# Reading an antibody interface on kinesin light chain

The target is kinesin light chain from *Rotaria sordida*, possibly a single domain of it.

Target sequence: MGDYSKALEFYENSLKIREKALSPNHPSLATSYNNIGEVYRNMGDYSKALEFHEKSLKIREKALPPNHPDLAMSYNNIGAVYNNMGDYSKALEFYEKAHKIKEKALPPNHPELAISYGNIGQVYNNMGN

Starting antibody Fv, numbered sequentially along each chain: VH: EVQLVESGGGLVKPGGSLKLSCAASGFTFSDYAMSWVRQTPEKRLEWVAMINEDGDRKYYPDSVKGRFTISRDNAKNTLYLQMSSLRSEDTAMYYCARFKFPSGFDYWGQGTLVTVSS VL: DIQMTQSPASQSASLGESVTITCLASQTIEQYLAWYQQKPGKSPQLLIYAASNLADGVPSRFSGSGSGTKFSFKISSLQAEDFVSYYCQQGLMFPLTFGGGTKLEIK

A model of the two together, with the target as the first chain:
Amino acid sequence: MGDYSKALEFYENSLKIREKALSPNHPSLATSYNNIGEVYRNMGDYSKALEFHEKSLKIREKALPPNHPDLAMSYNNIGAVYNNMGDYSKALEFYEKAHKIKEKALPPNHPELAISYGNIGQVYNNMGN
Amino acid sequence: EVQLVESGGGLVKPGGSLKLSCAASGFTFSDYAMSWVRQTPEKRLEWVAMINEDGDRKYYPDSVKGRFTISRDNAKNTLYLQMSSLRSEDTAMYYCARFKFPSGFDYWGQGTLVTVSS
Amino acid sequence: DIQMTQSPASQSASLGESVTITCLASQTIEQYLAWYQQKPGKSPQLLIYAASNLADGVPSRFSGSGSGTKFSFKISSLQAEDFVSYYCQQGLMFPLTFGGGTKLEIK
Repeated sequence: MGDYSKALEFYENSLKIREKALSPNHPSLATSYNNIGEVYRNMGDYSKALEFHEKSLKIREKALPPNHPDLAMSYNNIGAVYNNMGDYSKALEFYEKAHKIKEKALPPNHPELAISYGNIGQVYNNMGN
Repeated sequence: EVQLVESGGGLVKPGGSLKLSCAASGFTFSDYAMSWVRQTPEKRLEWVAMINEDGDRKYYPDSVKGRFTISRDNAKNTLYLQMSSLRSEDTAMYYCARFKFPSGFDYWGQGTLVTVSS
Repeated sequence: DIQMTQSPASQSASLGESVTITCLASQTIEQYLAWYQQKPGKSPQLLIYAASNLADGVPSRFSGSGSGTKFSFKISSLQAEDFVSYYCQQGLMFPLTFGGGTKLEIK
């Protein structure tokens, strides 16, 4: 279990250094936004979690070459926020985007594909409750 | 055997237009992102355009954005580059290249020469 | 944009020697650096990707290392066919950018 306040403090300091050192579309800025978004998701602040994960995705979609696995990571993390919020239609939309990238990038039996199927399965299970 | 064969280069005046083609064979064309890379007379390599597998995402550096359009026809295994508003600094050997993350440009054609001169 | 500074621009060496070529990135590119060989009158050929991985069919005398902003390319035991030009290229983010090249000449 973590200290979310300290996690945010260190991630925000990292972001400030990167913003000064890197161009606005640099993928390391997207990593910083992703890390901050995950802390907010763990805290249950889903509005802030979406804000930061969408900032991360915007950079990654613009800057990264086709089929980069970090694109799949961003889609997956947005799907997870929607799943936590109970918006299962949107959760499936984003999990399926992540799965499509992983299928193109990974061998058929790769453990990350198993995780991707599990995420989709969990959403369908949640819909049954 | 992977083969990429460019065509359509030539001499053109500034402000003119030209369309390059690249015929691909020896691999499943629709499985790969494709790119144009040019080499200037000074031997500098410059990335010019990239298109993803489905053709729904296209990428350009600022130097050619708005003047060049990359496209593909997956049924014909052909990559295209439509060039307009050509400038003397666009003079280069234009290569068709296959892209694969994280490898970069793993196969290149032999190039087609574009000369922009009065 | 990420500027790639490649050095030296040219280098002389003898058969059987080793040489090292360097690329510096203006911002971190993690490990996403490729090295290409270009023979006179030919298109570039991929030698190394992701800083240190040999492309298929590339002899083991070629090697690469580095991460972040500093990268090295080494040819051990130079062969006659190795005295050509070499380019680095960052593949982390658009616009994709190349180093200025290194021409390797026989002494």

Every structure and every shift in binding described here is a computed prediction, unconfirmed by measurement.

## Contacts with the proline loop and nearby helices

Should VH Tyr59→Leu with VH Phe99→Gly bind worse than our first baseline, the starting design? Tyr59 grazes the target's Glu61 and Pro66, while Phe99 rests against its Pro65. Yes, the prediction is far worse. The mutant cannot be placed reliably on the target. Losing two rings probably strips cover from the prolines, though we cannot divide the blame.

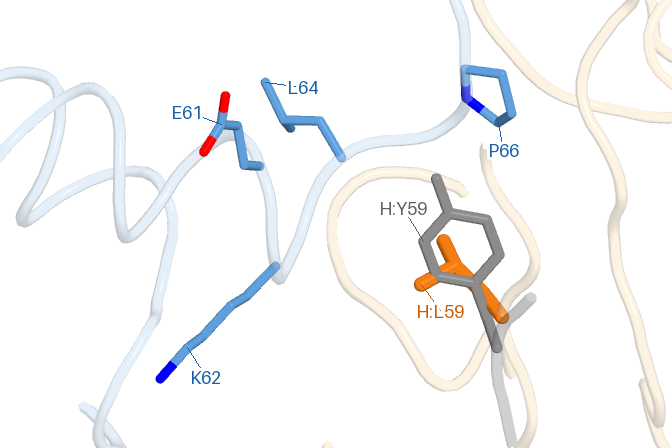
VH Tyr59→Leu near the target's Glu61, Lys62, Leu64 and Pro66, with the old side chain gray, the new one orange and target residues blue. Only one of the repeated predictions is pictured each time, with dashes for its possible hydrogen bonds; the description keeps to bonds found in a majority of the models.

Where does VL Phe94→Gly stand against the baseline? This CDR-L3 residue lies against the target's Leu64 and Pro65 and makes a backbone-to-backbone hydrogen bond with Ala63. It falls behind in predicted binding, with no dependable docking. Glycine could still make that bond, so the missing ring or a floppier loop is the likelier cause.

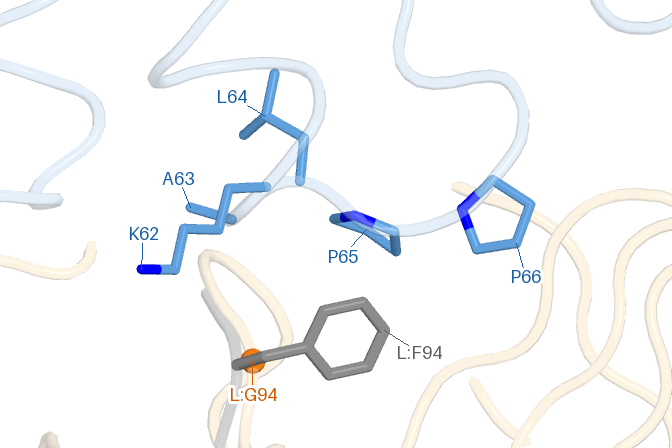
VL Phe94→Gly beside target residues Lys62 through Pro66.

Is VL Gln27→Met deleterious? In CDR-L1, the glutamine touches the target's Leu22 and His26 and hydrogen-bonds to Ser23, including its backbone. No, it is predicted to be neutral. Methionine lies against all three without the hydrogen bonds, which suggests they are dispensable.

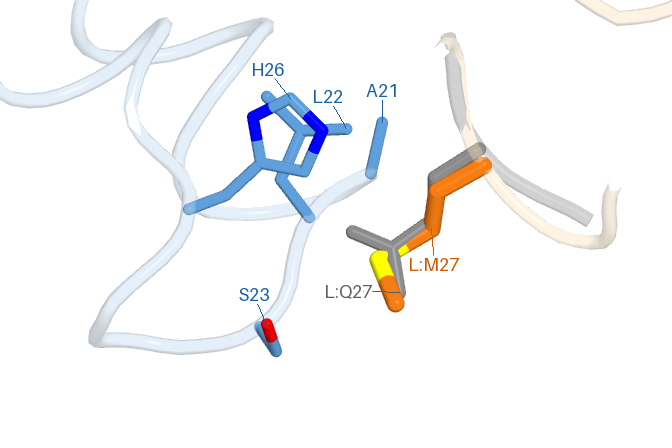
VL Gln27→Met with the target's Leu22, Ser23 and His26.

Does VH Arg57→Phe improve, impair or maintain binding? This CDR-H2 arginine leans on the target's Glu61, forms a salt bridge with it and hydrogen-bonds to its backbone. It is expected to impair binding. Phenylalanine finds no lasting contact, presumably because an uncharged ring offers an acidic residue neither a countercharge nor a hydrogen-bond donor.

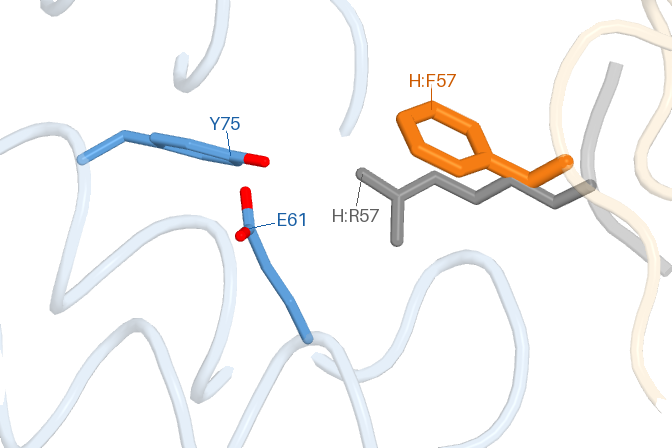
VH Arg57→Phe with the target's Glu61 and Tyr75.

Would VH Phe99→His be a step backward? Here only the CDR-H3 ring on the target's Pro65 changes. Yes, modelled binding worsens sharply, and no trustworthy complex emerges. Histidine is aromatic too, but smaller and more polar, so the site seems to need a broad hydrophobic face.

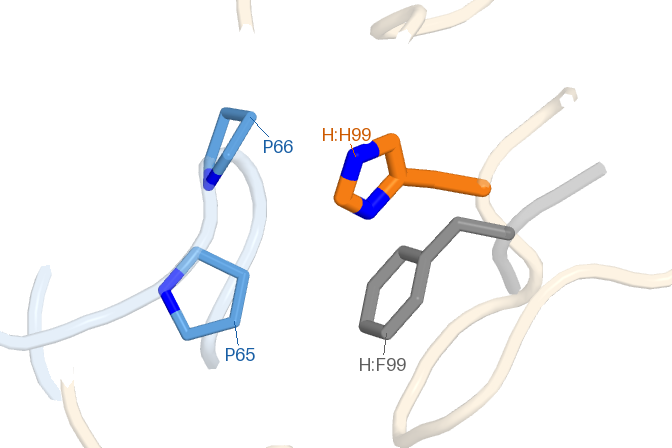
VH Phe99→His beside the target's Pro65 and Pro66.

## CDR-H1 and the two CDR3 loops

Should VH Asp31→Tyr bind worse than the baseline? The aspartate, in CDR-H1, has no regular partner on the target. No, it is predicted to bind better, and this mutant becomes the baseline. The tyrosine has no regular partner at this stage either, so the contacts leave the gain unexplained.

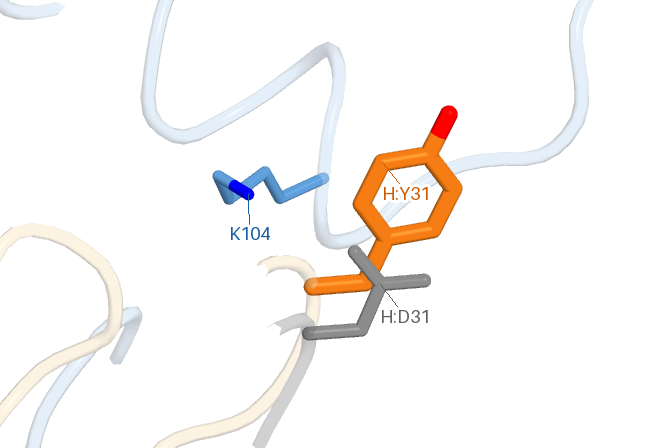
VH Asp31→Tyr with the target's Lys104.

Where do VH Phe101→Trp and VL Phe94→Pro together leave us? Phe101 covers the target's Pro65, His68 and Pro69, and Phe94 holds the Ala63–Pro65 stretch. They leave us far behind the baseline in the predictions, with the binder's position uncertain. Tryptophan may crowd its site, while proline gives up both an aromatic ring and a backbone NH. Either could be responsible.

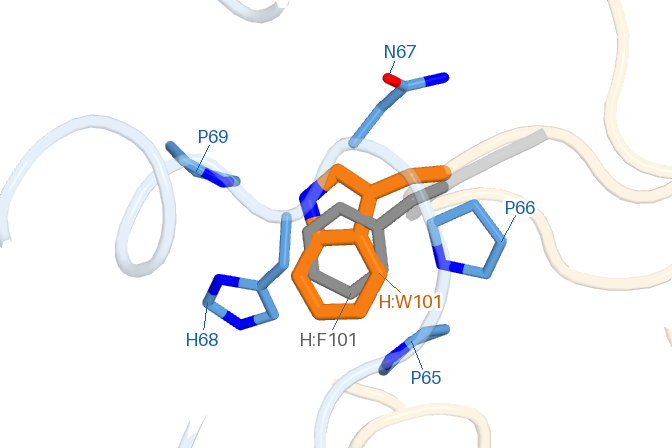
VH Phe101→Trp, laid onto the earlier design's pose, with target residues Pro65 through Pro69.

## The light-chain side and CDR-H2

Is VL Gln27→Glu deleterious, given the glutamine's contacts with the target's Leu22, Ser23 and His26? No, it is computed to be neutral, and the baseline stays. Glutamate keeps the Ser23 hydrogen bonds and touches His26, though no longer Leu22. Its shape is nearly that of glutamine, and the added charge appears tolerated.

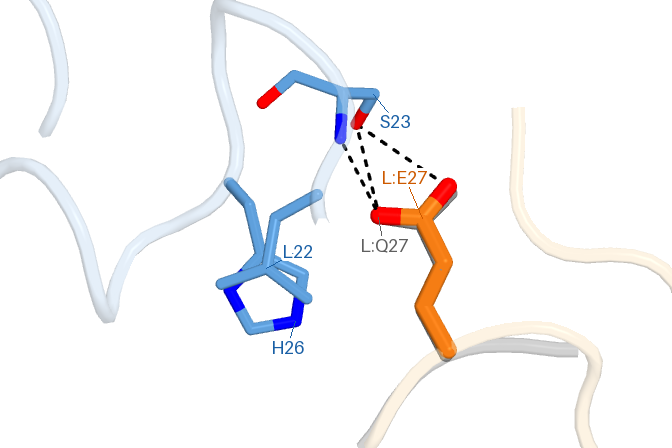
VL Gln27→Glu with the target's Leu22, Ser23 and His26.

Does VL Gly91→Ile improve, impair or maintain binding? This CDR-L3 glycine only brushes the target's Pro65. Predicted binding is maintained, so glycine stays. Isoleucine makes equally faint contact, suggesting that its bulk fits without adding much to the interface.

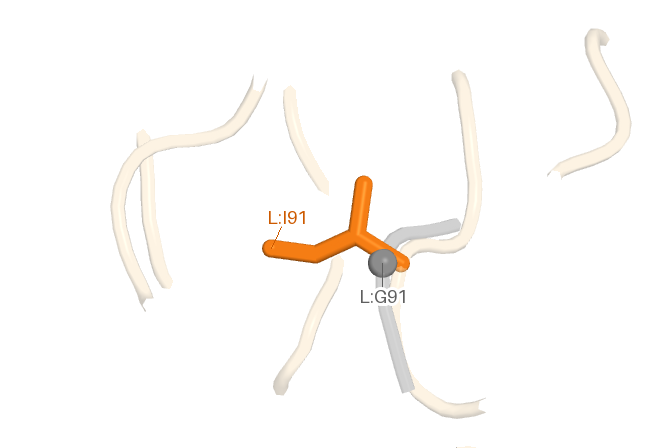
VL Gly91→Ile, with no target residue close enough to draw.

Would VH Asn52→Ile with VH Glu53→Tyr be a step backward? In CDR-H2, Asn52 sits against the target's Pro66 and Glu53 hydrogen-bonds to Asn67. Yes, a large one by prediction, and the mutant has no convincing binding arrangement. Bulkier, more hydrophobic side chains may disrupt this polar contact, but neither replacement is tested alone.

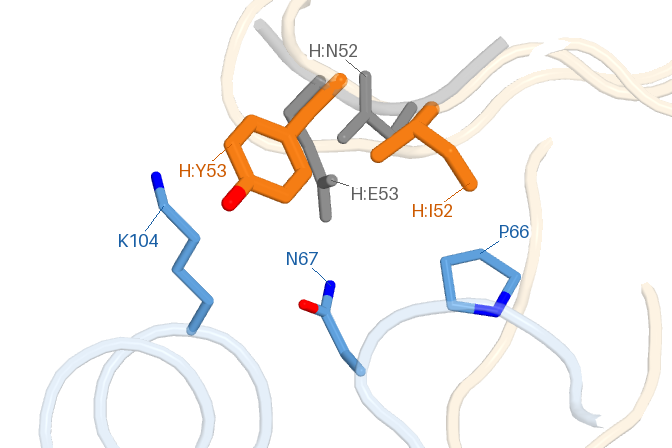
VH Asn52→Ile and VH Glu53→Tyr with the target's Pro66, Asn67 and Lys104.

Should VL Gln27→Glu with VL Leu92→Asp bind worse than the baseline? Gln27 meets the target's Leu22, Ser23 and His26, while Leu92 lies against Pro27. No, the pair is expected to bind better, and both replacements enter the baseline.

Asp92 hydrogen-bonds to the target's His68 through side chain and backbone, and Glu27 now bonds to His26. In exchange, VH Asn52 and VH Phe99 lose contact with the target's Pro66, and VL Thr28 loses its backbone bond to His26. Carboxylates are natural partners for histidine. Since Glu27 alone makes no predicted difference, Asp92 probably drives the gain, by itself or with Glu27's help.

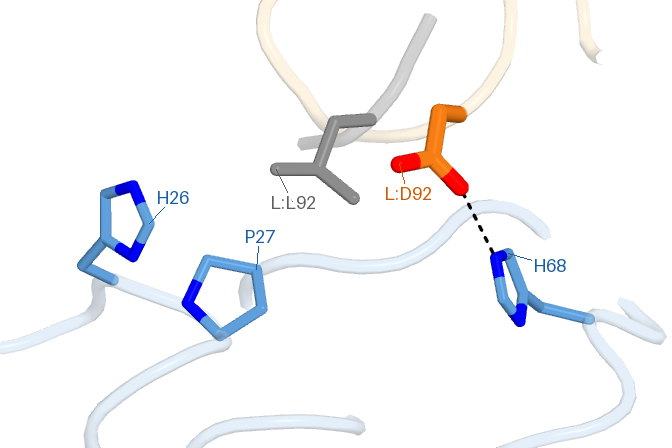
VL Leu92→Asp with the target's His26, Pro27 and His68.

## Around Pro65 and His68

Where does VL Tyr32→Ala stand, given that this CDR-L1 tyrosine only skims the target's His68 and Pro69? It is predicted to fall far behind the baseline. Alanine makes no persistent contact, and VL Asp92 loses its backbone bond to His68. The ring may brace that neighboring interaction, which would explain why so light a contact matters.

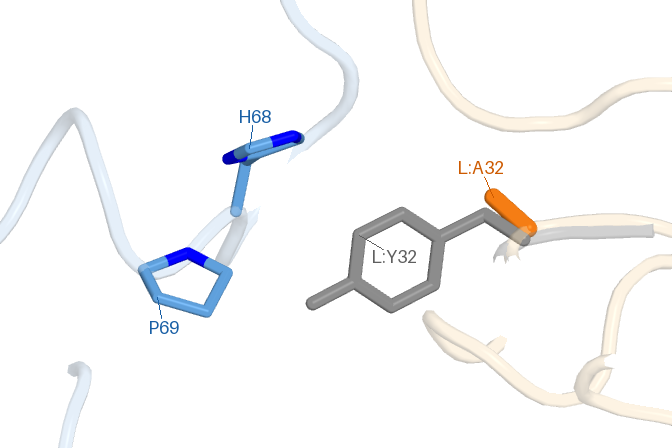
VL Tyr32→Ala with the target's His68 and Pro69.

Is VH Phe99→Trp deleterious to the contact on the target's Pro65? No, modelled binding is about the same, and phenylalanine is kept. Tryptophan covers Pro65 and Pro66 and hydrogen-bonds to the Pro66 backbone. Set beside the glycine and histidine mutants, this suggests that a large hydrophobic ring is what counts, with extra contacts adding little.

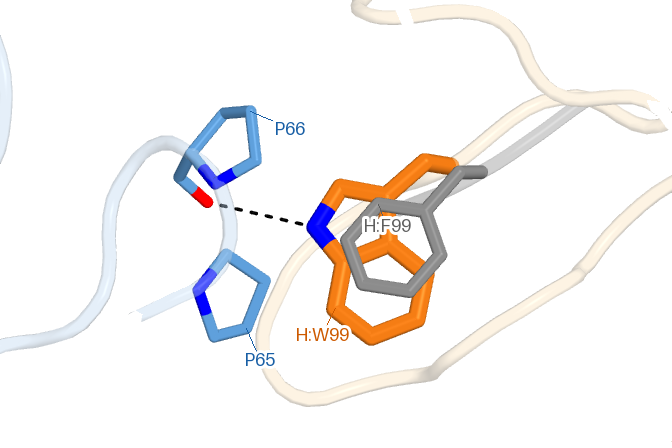
VH Phe99→Trp with the target's Pro65 and Pro66.

Does VL Gly91→Ile improve, impair or maintain binding now that VL Glu27 and VL Asp92 are present? The glycine is still only in glancing contact with the target's Pro65. This time predicted binding improves, and the replacement is kept. Isoleucine also just brushes Pro65, so contacts do not explain the gain. It might steady the loop beside Asp92.

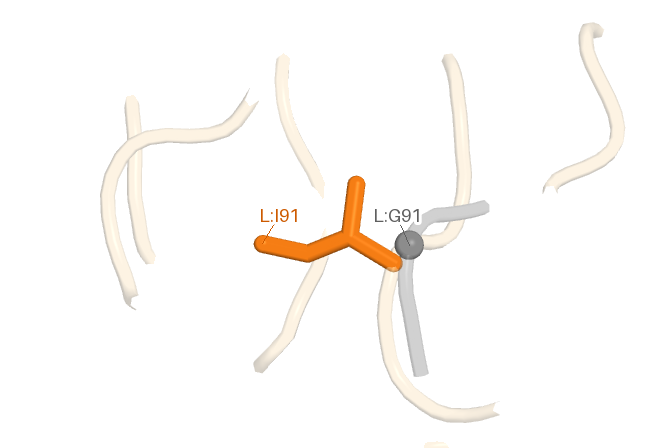
VL Gly91→Ile in the later baseline, with no target residue near enough to show.

## What the target asks of a binder

The best design carries VH Asp31→Tyr and VL Gln27→Glu, Gly91→Ile and Leu92→Asp. It is predicted to bind far better than the start, with a confidently modelled interface.

Its sequence: VH: EVQLVESGGGLVKPGGSLKLSCAASGFTFSYYAMSWVRQTPEKRLEWVAMINEDGDRKYYPDSVKGRFTISRDNAKNTLYLQMSSLRSEDTAMYYCARFKFPSGFDYWGQGTLVTVSS VL: DIQMTQSPASQSASLGESVTITCLASETIEQYLAWYQQKPGKSPQLLIYAASNLADGVPSRFSGSGSGTKFSFKISSLQAEDFVSYYCQQIDMFPLTFGGGTKLEIK

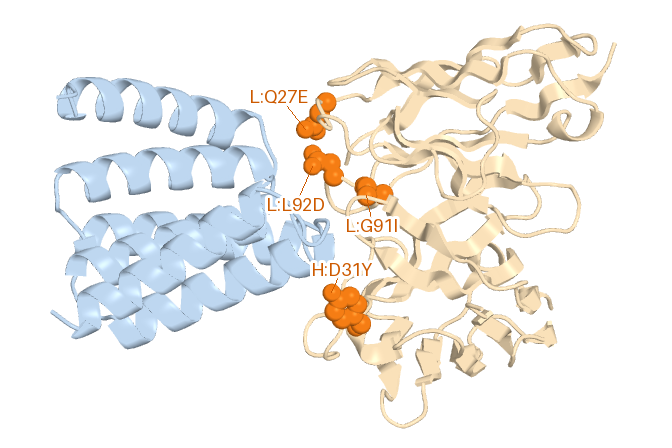
The final complex, with the target pale blue, the binder pale orange and side chains that differ from the start as orange spheres.

The predictions favor hydrophobic cover for the target's Ala63–Pro69 stretch: phenylalanine or tryptophan at VH 99, and phenylalanine retained at VH 101 and VL 94. VH Ala33, Met50 and Tyr59 surround the target's Pro66, while VL Met93 meets its Pro27.

Around this core they favor polar partners, chiefly VL Asp92 for the target's His68, with VL Tyr32 and Ile91 alongside. VH Glu53 bonds to the target's Asn67 and, in the final model, forms a salt bridge with Lys104, which VH Tyr31 now touches too. VH Arg57 is worth keeping beside the target's Glu61, although their salt bridge is absent from that model. VL 27 accepts glutamine, methionine or glutamate.

They disfavor histidine at VH 99, glycine at VL 94, alanine at VL 32, phenylalanine at VH 57, and making VH 52 and 53 bulky and hydrophobic together.